A binder for the immunity protein CdiI of Gammaproteobacteria faces a mixed chemical problem: the site combines strands bearing charged, polar and aromatic side chains with a greasy loop. Covering it means burying hydrophobic surface without stranding charges. The binding outcomes here, like the structures, are computational estimates, and none has been measured.

Target sequence: MLAWNNLVEMLGCSKASNEFIYLPQKLNELPVFEEGVLGDRSYYSFFNSGVLFLLEDDLVNQISLYIQADEGFSAYTGELPLPVNSRESEIIQVLGTPSGSGGGKMDMLLGYVNRWIKYKTESHTLHIQFDQNDQLCRVTLMQ

Starting nanobody: QVQLQESGGGLVQAGGSLRLSCAASGNIDNIYVMGWYRQAPGKEREFVAAIFIGDTTRYADSVKGRFTISRDNAKNTVYLQMNSLKPEDTAVYYCASTDLEYWGQGTQVTVSS

In silico complex, binder last:
Amino acid sequence: MLAWNNLVEMLGCSKASNEFIYLPQKLNELPVFEEGVLGDRSYYSFFNSGVLFLLEDDLVNQISLYIQADEGFSAYTGELPLPVNSRESEIIQVLGTPSGSGGGKMDMLLGYVNRWIKYKTESHTLHIQFDQNDQLCRVTLMQ
Amino acid sequence: QVQLQESGGGLVQAGGSLRLSCAASGNIDNIYVMGWYRQAPGKEREFVAAIFIGDTTRYADSVKGRFTISRDNAKNTVYLQMNSLKPEDTAVYYCASTDLEYWGQGTQVTVSS
Repeated sequence: MLAWNNLVEMLGCSKASNEFIYLPQKLNELPVFEEGVLGDRSYYSFFNSGVLFLLEDDLVNQISLYIQADEGFSAYTGELPLPVNSRESEIIQVLGTPSGSGGGKMDMLLGYVNRWIKYKTESHTLHIQFDQNDQLCRVTLMQ
Repeated sequence: QVQLQESGGGLVQAGGSLRLSCAASGNIDNIYVMGWYRQAPGKEREFVAAIFIGDTTRYADSVKGRFTISRDNAKNTVYLQMNSLKPEDTAVYYCASTDLEYWGQGTQVTVSS
């Protein structure tokens, strides 16, 4: 199980770093590897742990946590800096005013677009998504 | 605050391939979703493909398995790789950002039989 600070510190880490290399042992799971069409993005999917590592040029660029099972991922059960069953209003009480927000509506052409809020810090961006029932469904750490 | 510029359209024979590009400037990292839409003469504009934060994708049923959306963050560019093109794919293709707030001007794709 990964601590929250360990996830944050992994942003920008090389795929060859100890932090990244030991992920399968820490999660007790081998990831499924996939390379993007252009070869400059790669995906390490820990489906049972509910964690996706997206690398750009072999550096960790994004870490997505599936709070609800989706896209073949089981629900993430590790540490979060916010309550798992939080609604948007409750997260704002804990984390303060977001740096940005959007979505939460039905687009006539695309379909439903999840509500999201984000918090930009000096070291990373925390991107938080909510389903149609205002329930936390995805958390993404971005560089 | 986001500007979108499409390129890569053209004339191609059925069965052929094209790659569309959508170069974005401004706060593209803050966009939850980028997508491709198309409009054929006399038809309504329709959804083609979208890519979300975390590189989750959606595709219209009519293009699934033939088209691939991808992104290059270093270039702030979203791509649409179109394979196995059919005359029915003939349309103006538009790049758009979250909530259809920002649109490109469109690029023509013509697939001859």

Numbering runs sequentially along each chain, not by an antibody scheme. Swapped residues belong to the binder, and the partners they touch belong to the target. Each round starts from the parent, the best design so far.

Round 1 makes T57E/L100T, in CDR2 and CDR3, where neither old residue has a steady contact. Is this predicted to be tolerated without loss of affinity?

Result: Yes, and predicted affinity improves, so this becomes the parent. Thr100 hydrogen-bonds to Asp107 and packs against it and Leu109, while Glu57 finds no steady partner. A small hydroxyl side chain may suit this partly polar spot, though neither swap is tested alone.

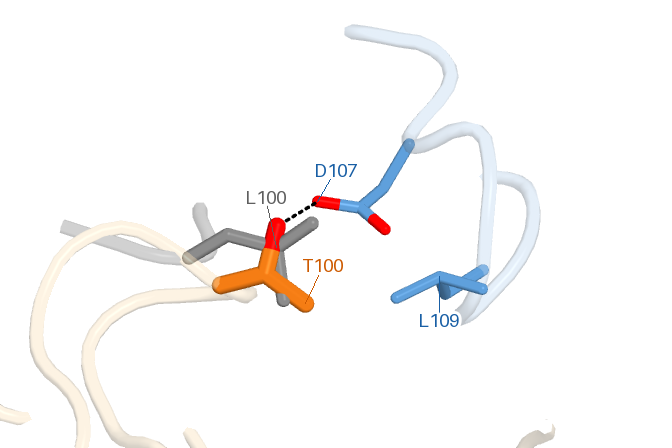
L100T beside Asp107 and Leu109, with the old side chain gray, the new one orange and target residues blue. Dashes in these pictures mark polar contacts in a single prediction; only those that persist from model to model count as bonds in the text.

Round 2 makes G54D/T100N. The backbone of Gly54 in CDR2 bonds to Arg138, and Thr100 touches Asp107 and Leu109. Is the predicted effect affinity-enhancing, reducing or neutral?

Result: Strongly reducing. Asp54 gains a salt bridge to Arg138 and a hydrogen bond to Gln129; Asn100 bonds to Asp107 but loses the packing. The new bonds may not repay the cost of pulling a carboxylate from water.

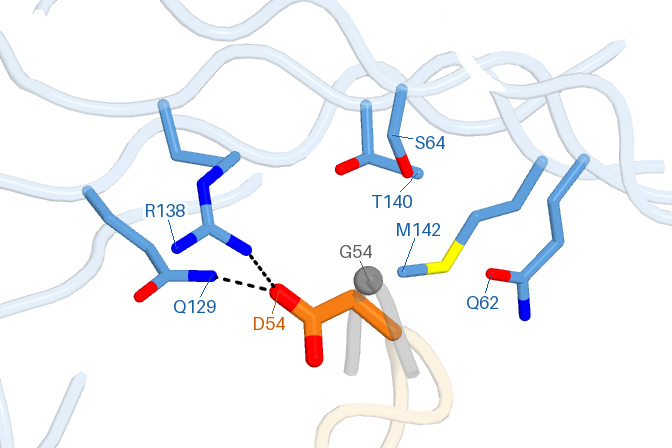
G54D near Gln129 and Arg138.

Round 3 makes G54V/D55E. Gly54 bonds to Arg138, while Asp55 forms a salt bridge with Arg41 and a hydrogen bond with Tyr43. Is the variant predicted to be a tighter or looser binder?

Result: Much looser, with no reliable pose. The longer glutamate may overshoot its partners, but valine could also be responsible.

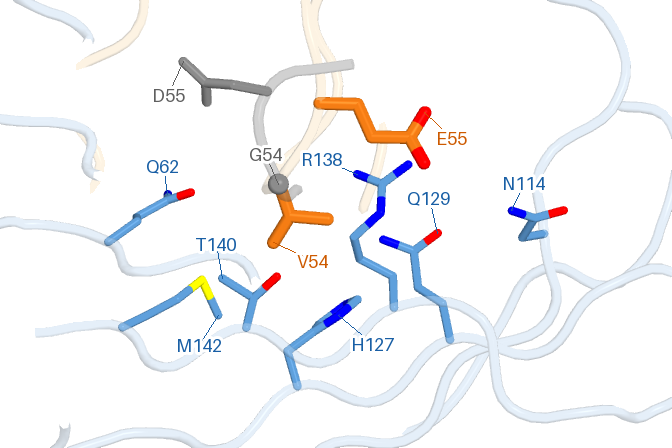
G54V/D55E with Gln129, Arg138 and Thr140.

Round 4 makes D99K in CDR3. Asp99 pairs with Lys105, packs against Val113 and lies near Asp107. Does this sacrifice predicted binding strength?

Result: Yes, heavily, and no convincing complex forms. Reversing the charge probably turns attraction to Lys105 into repulsion.

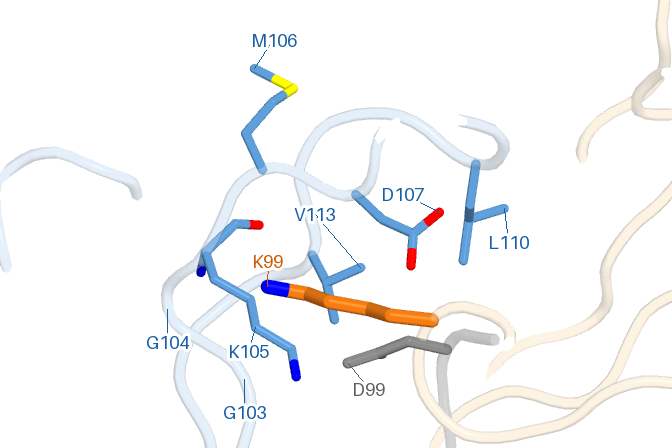
D99K laid onto the parent's pose, near Lys105 and Asp107.

Round 5 makes R58H/D99Q. Arg58 in CDR2 bonds to the backbone of Leu110 and Tyr112, and Asp99 pairs with Lys105. Is affinity expected to survive?

Result: No, predicted affinity falls sharply and the pose is uncertain. Histidine lacks arginine's reach and glutamine lacks a charge; either could matter.

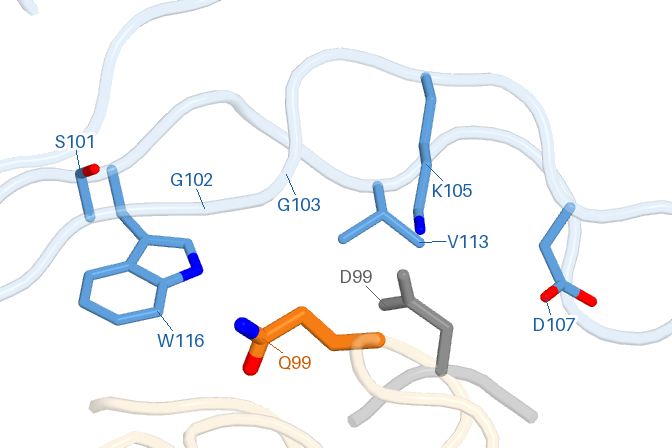
D99Q laid onto the parent's pose, near Lys105 and Val113.

Round 6 makes G54T, where glycine offers only its backbone bond to Arg138. Which predicted category fits: enhancing, reducing or neutral?

Result: Enhancing, and the swap is carried forward. Thr54 packs against Arg138 and Thr140, and the backbone of binder Ile53 bonds to Gln62. Threonine plausibly fills empty space without burying a charge.

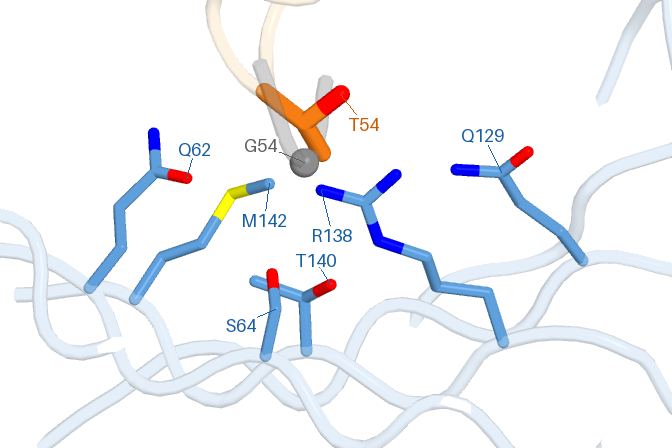
G54T beside Arg138 and Thr140.

Round 7 makes I53L/T98G/D99F. Ile53 in CDR2 packs against Met142 and bonds to Gln62. In this parent, Thr98 in CDR3 only grazes Asp107 and Leu110, and Asp99 grazes Lys105, Val113 and Trp116. Is modelled binding tighter or looser?

Result: Far looser, without a dependable pose. Glycine may slacken CDR3 and phenylalanine may crowd it, but the three effects cannot be separated.

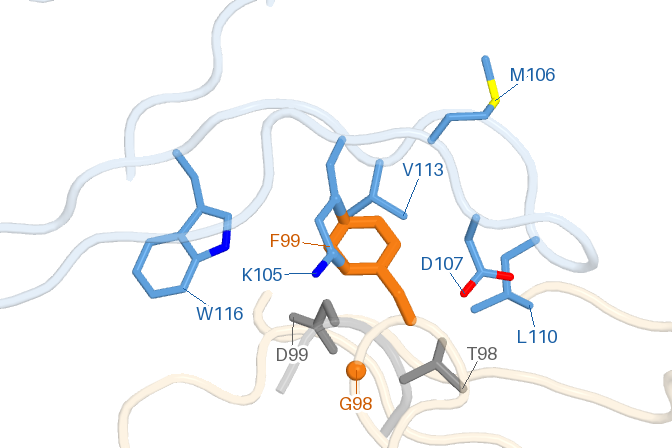
T98G/D99F near Lys105, Asp107 and Trp116.

Round 8 makes D29N/Y32F/F52N. In CDR1, Asp29 pairs with Lys118 and Lys120, and Tyr32 bonds to Gln129 while lying against Val113, Trp116 and His127. Phe52 in CDR2 brushes Leu110. Is predicted strength sacrificed?

Result: Yes, severely, and no trustworthy pose emerges. Losing the charge and the hydroxyl may unfasten CDR1, though F52N could contribute.

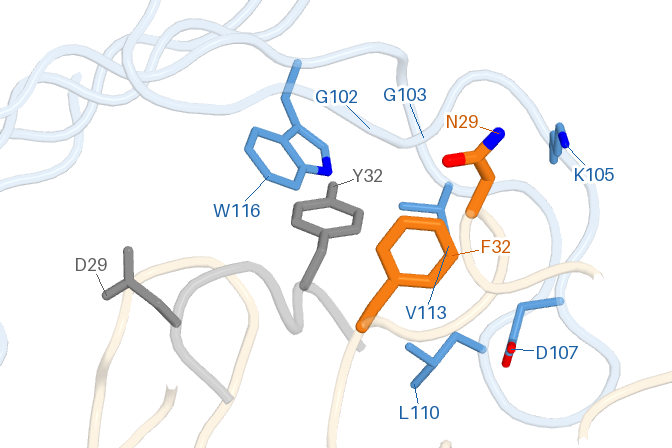
D29N/Y32F with Val113 and Trp116 among the target residues shown.

Round 9 makes I53W, replacing the isoleucine that rests on Met142. Is it tolerated without loss of modelled affinity?

Result: No, predicted affinity drops steeply and the binder finds no clear placement. The indole may be too bulky for the loop as this parent arranges it.

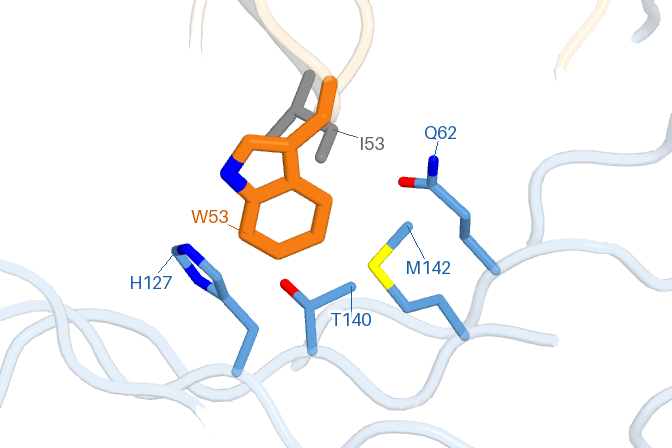
I53W near His127 and Met142.

Round 10 makes T98L/D99E. Thr98 lightly touches Asp107 and Leu110, as Asp99 does Lys105, Val113 and Trp116. Is this computed to enhance affinity, reduce it or leave it alone?

Result: It greatly reduces computed affinity. Leu98 packs against Leu110, and Glu99 bonds to Trp116, Lys105 and the Gly103 backbone. Binder Trp103 leaves Leu109, but the contacts do not explain so large a loss.

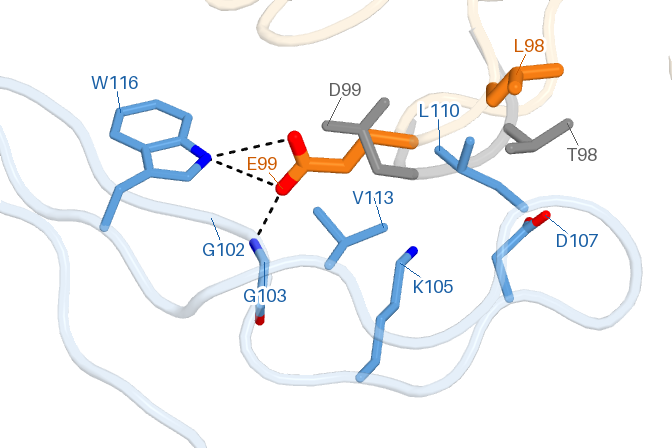
T98L/D99E near Gly103, Leu110 and Trp116.

Round 11 makes F52D/T56R/D99N. Phe52 skims Leu110, Thr56 in CDR2 bonds to Glu71 and Arg138, and Asp99 skims Lys105. Is binding expected to be tighter or looser?

Result: Much looser, by prediction. The pose shifts: Asp52 meets Leu110, Arg56 bonds to the Tyr112 backbone, and Asn99 bonds to Asp107 and Met108. CDR1 loses its hydrogen bonds to Lys118 and Gln129, which may outweigh these gains.

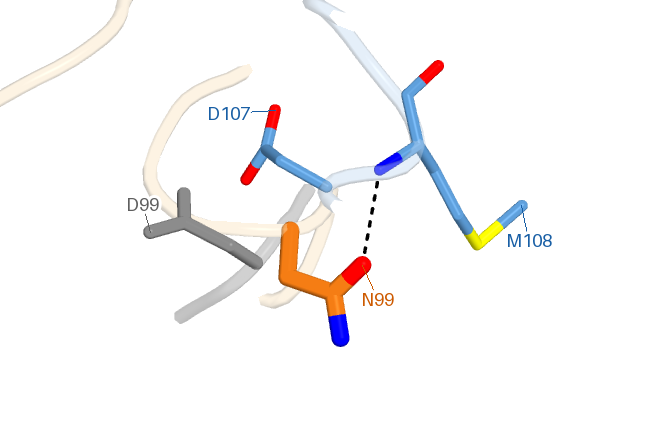
D99N near Asp107 and Met108, with the old binder laid onto the new pose.

Round 12 makes I53L alone, at the contact with Met142 and Gln62. Does it cost predicted strength?

Result: Yes, a great deal. Leu53 keeps both contacts, yet binder Asn30 loses its bond to Lys118 and Tyr32 its packing on Gln129. Different branching may nudge the neighbouring loops; local contacts offer no explanation.

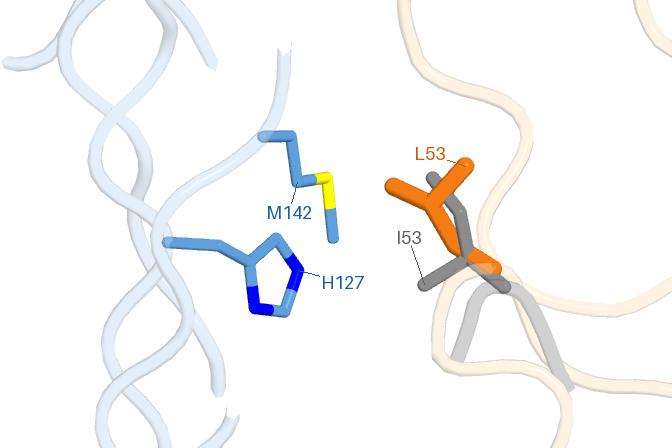
I53L beside His127 and Met142.

Round 13 makes I53L/T54D/T56S. Ile53 rests on Met142, Thr54 on Arg138 and Thr140, and Thr56 bonds to Glu71 and Arg138. Is predicted affinity retained?

Result: No, it falls a long way. Leu53 keeps its contacts, Asp54 again engages Arg138 and Gln129, and Ser56 scarcely reaches Glu71. Since I53L is costly alone, the other swaps cannot be judged.

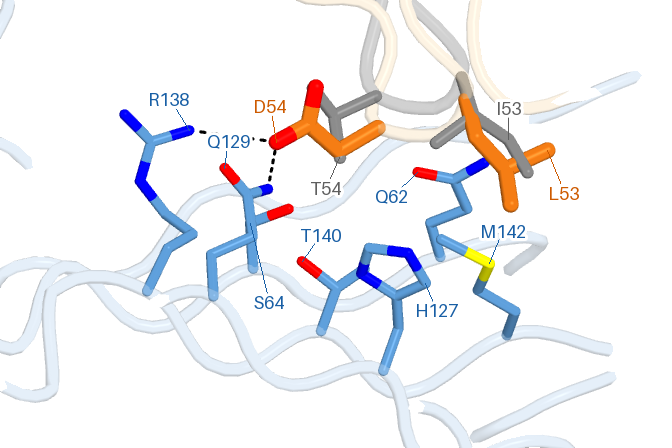
I53L/T54D near Gln129, Arg138 and Met142.

Round 14 makes T56D/D99E. Thr56 bonds to Glu71 and Arg138, while Asp99 has only glancing contact with Lys105, Val113 and Trp116. Is the prediction enhancing, reducing or neutral?

Result: About neutral, so the parent stays. Asp56 pairs with Arg138 but sits near Glu71, and attraction and repulsion may cancel. Glu99 bonds to the Gly103 backbone. Its acceptance here casts suspicion on T98L in round 10.

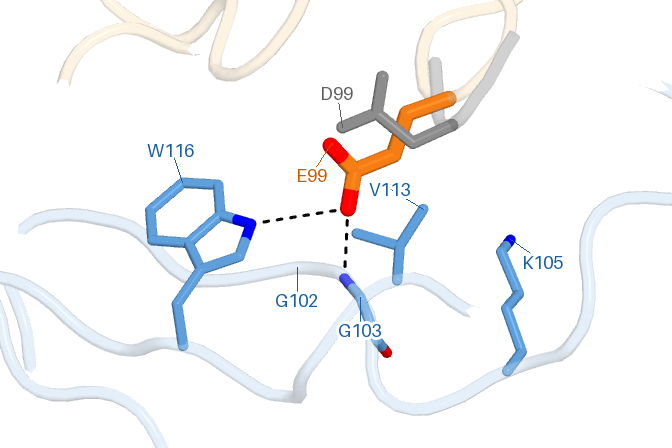
D99E near Gly103, Lys105 and Trp116.

Round 15 makes F52S, where the ring just brushes Leu110. Is the modelled complex tighter or looser?

Result: Far looser. Ser52 also brushes Leu110, but the pose shifts. Binder Val33 and Ala50 gain Leu109, while CDR1 loses contacts with Trp116, Lys118 and His127. The ring may help orient this parent despite touching so little.

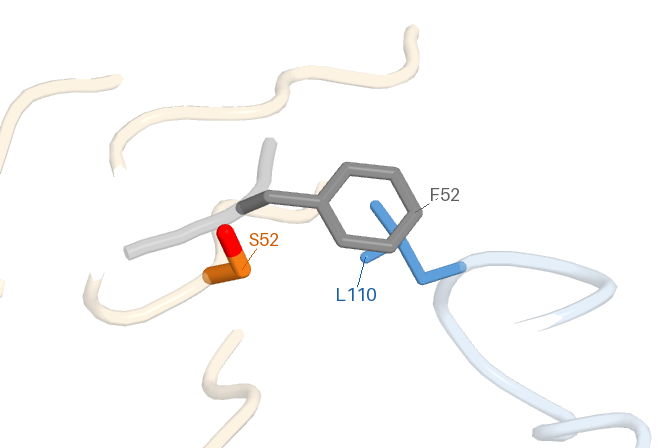
F52S beside Leu110.

Round 16 makes D55G. Asp55 pairs with Arg41, bonds to Tyr43 and packs against Leu54. Is computed strength given up?

Result: Yes, by a wide margin. Gly55 keeps only slight contact with target Leu54, suggesting that the carboxylate anchors CDR2.

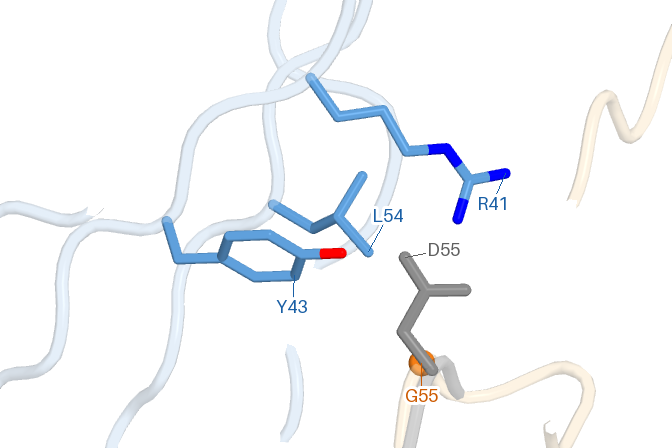
D55G near Arg41, Tyr43 and Leu54.

Round 17 makes F52S/I53W/T100N. Phe52 grazes Leu110, Ile53 touches Met142 and Gln62, and Thr100 has no steady partner in this parent. Is the trio predicted to be tolerated?

Result: Yes, and predicted affinity improves, making this the parent. The pose shifts, with Ser52 still grazing Leu110, Trp53 keeping the backbone bond to Gln62, and Asn100 packing against Met108. Binder Val33 and Ala50 reach Leu109, and Asn30 trades Lys118 for the Ser101 backbone. F52S and I53W each hurt alone, so the gain depends on the combination; perhaps shrinking one side chain accommodates its larger neighbour.

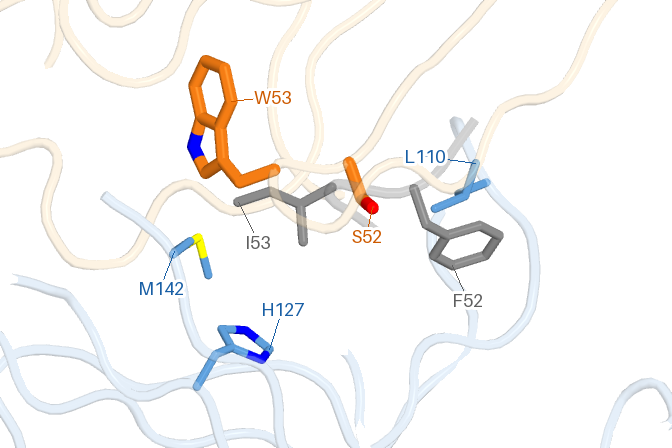
F52S/I53W near Leu110, His127 and Met142.

Round 18 makes D29E/T54K/R58K. Asp29 pairs with Lys118 and Lys120, Thr54 packs against His127, Thr140 and Met142, and Arg58 bonds to the backbone of Met108 and Leu109. Is the expected effect enhancing, reducing or neutral?

Result: Strongly reducing, with no credible pose. Lysine may fit poorly in threonine's niche, and even the charge-preserving swaps alter reach and bonding geometry. No single cause is isolated.

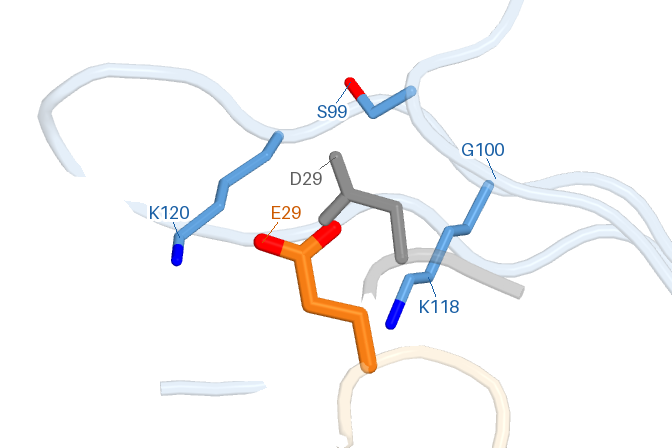
D29E near Lys118 and Lys120.

The best design is that of round 17, carrying F52S/I53W/G54T/T57E/L100N, and it is predicted to bind far better than the start.

Final sequence: QVQLQESGGGLVQAGGSLRLSCAASGNIDNIYVMGWYRQAPGKEREFVAAISWTDTERYADSVKGRFTISRDNAKNTVYLQMNSLKPEDTAVYYCASTDNEYWGQGTQVTVSS

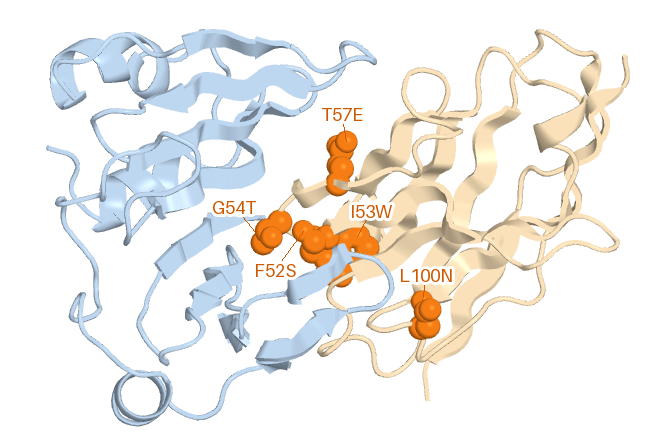
The final complex, with the target pale blue, the binder pale orange and side chains that differ from the start as orange spheres.

The predictions favor a hydrophobic cradle, formed by binder Val33, Tyr37, Phe47, Ala50 and Ala96, for the target loop bearing Leu109 and Leu110. Binder Arg58 fastens that loop's backbone. On the strands, the preferred design sets binder Asp29 against target Lys118 and Lys120, and binder Tyr32 against target Trp116, His127 and Gln129, although these binder residues and Arg58 change only in combinations.

Single swaps give firmer guidance. The predictions favor aspartate at binder position 55 for target Arg41, which binder Glu57 also reaches in the final pose, and small, uncharged threonine at binder position 54. At binder position 99 they accept an acid and disfavor lysine. They also argue against removing the Asp55 side chain, changing binder position 52 or 53 in isolation, or assuming that an extra salt bridge will raise predicted affinity.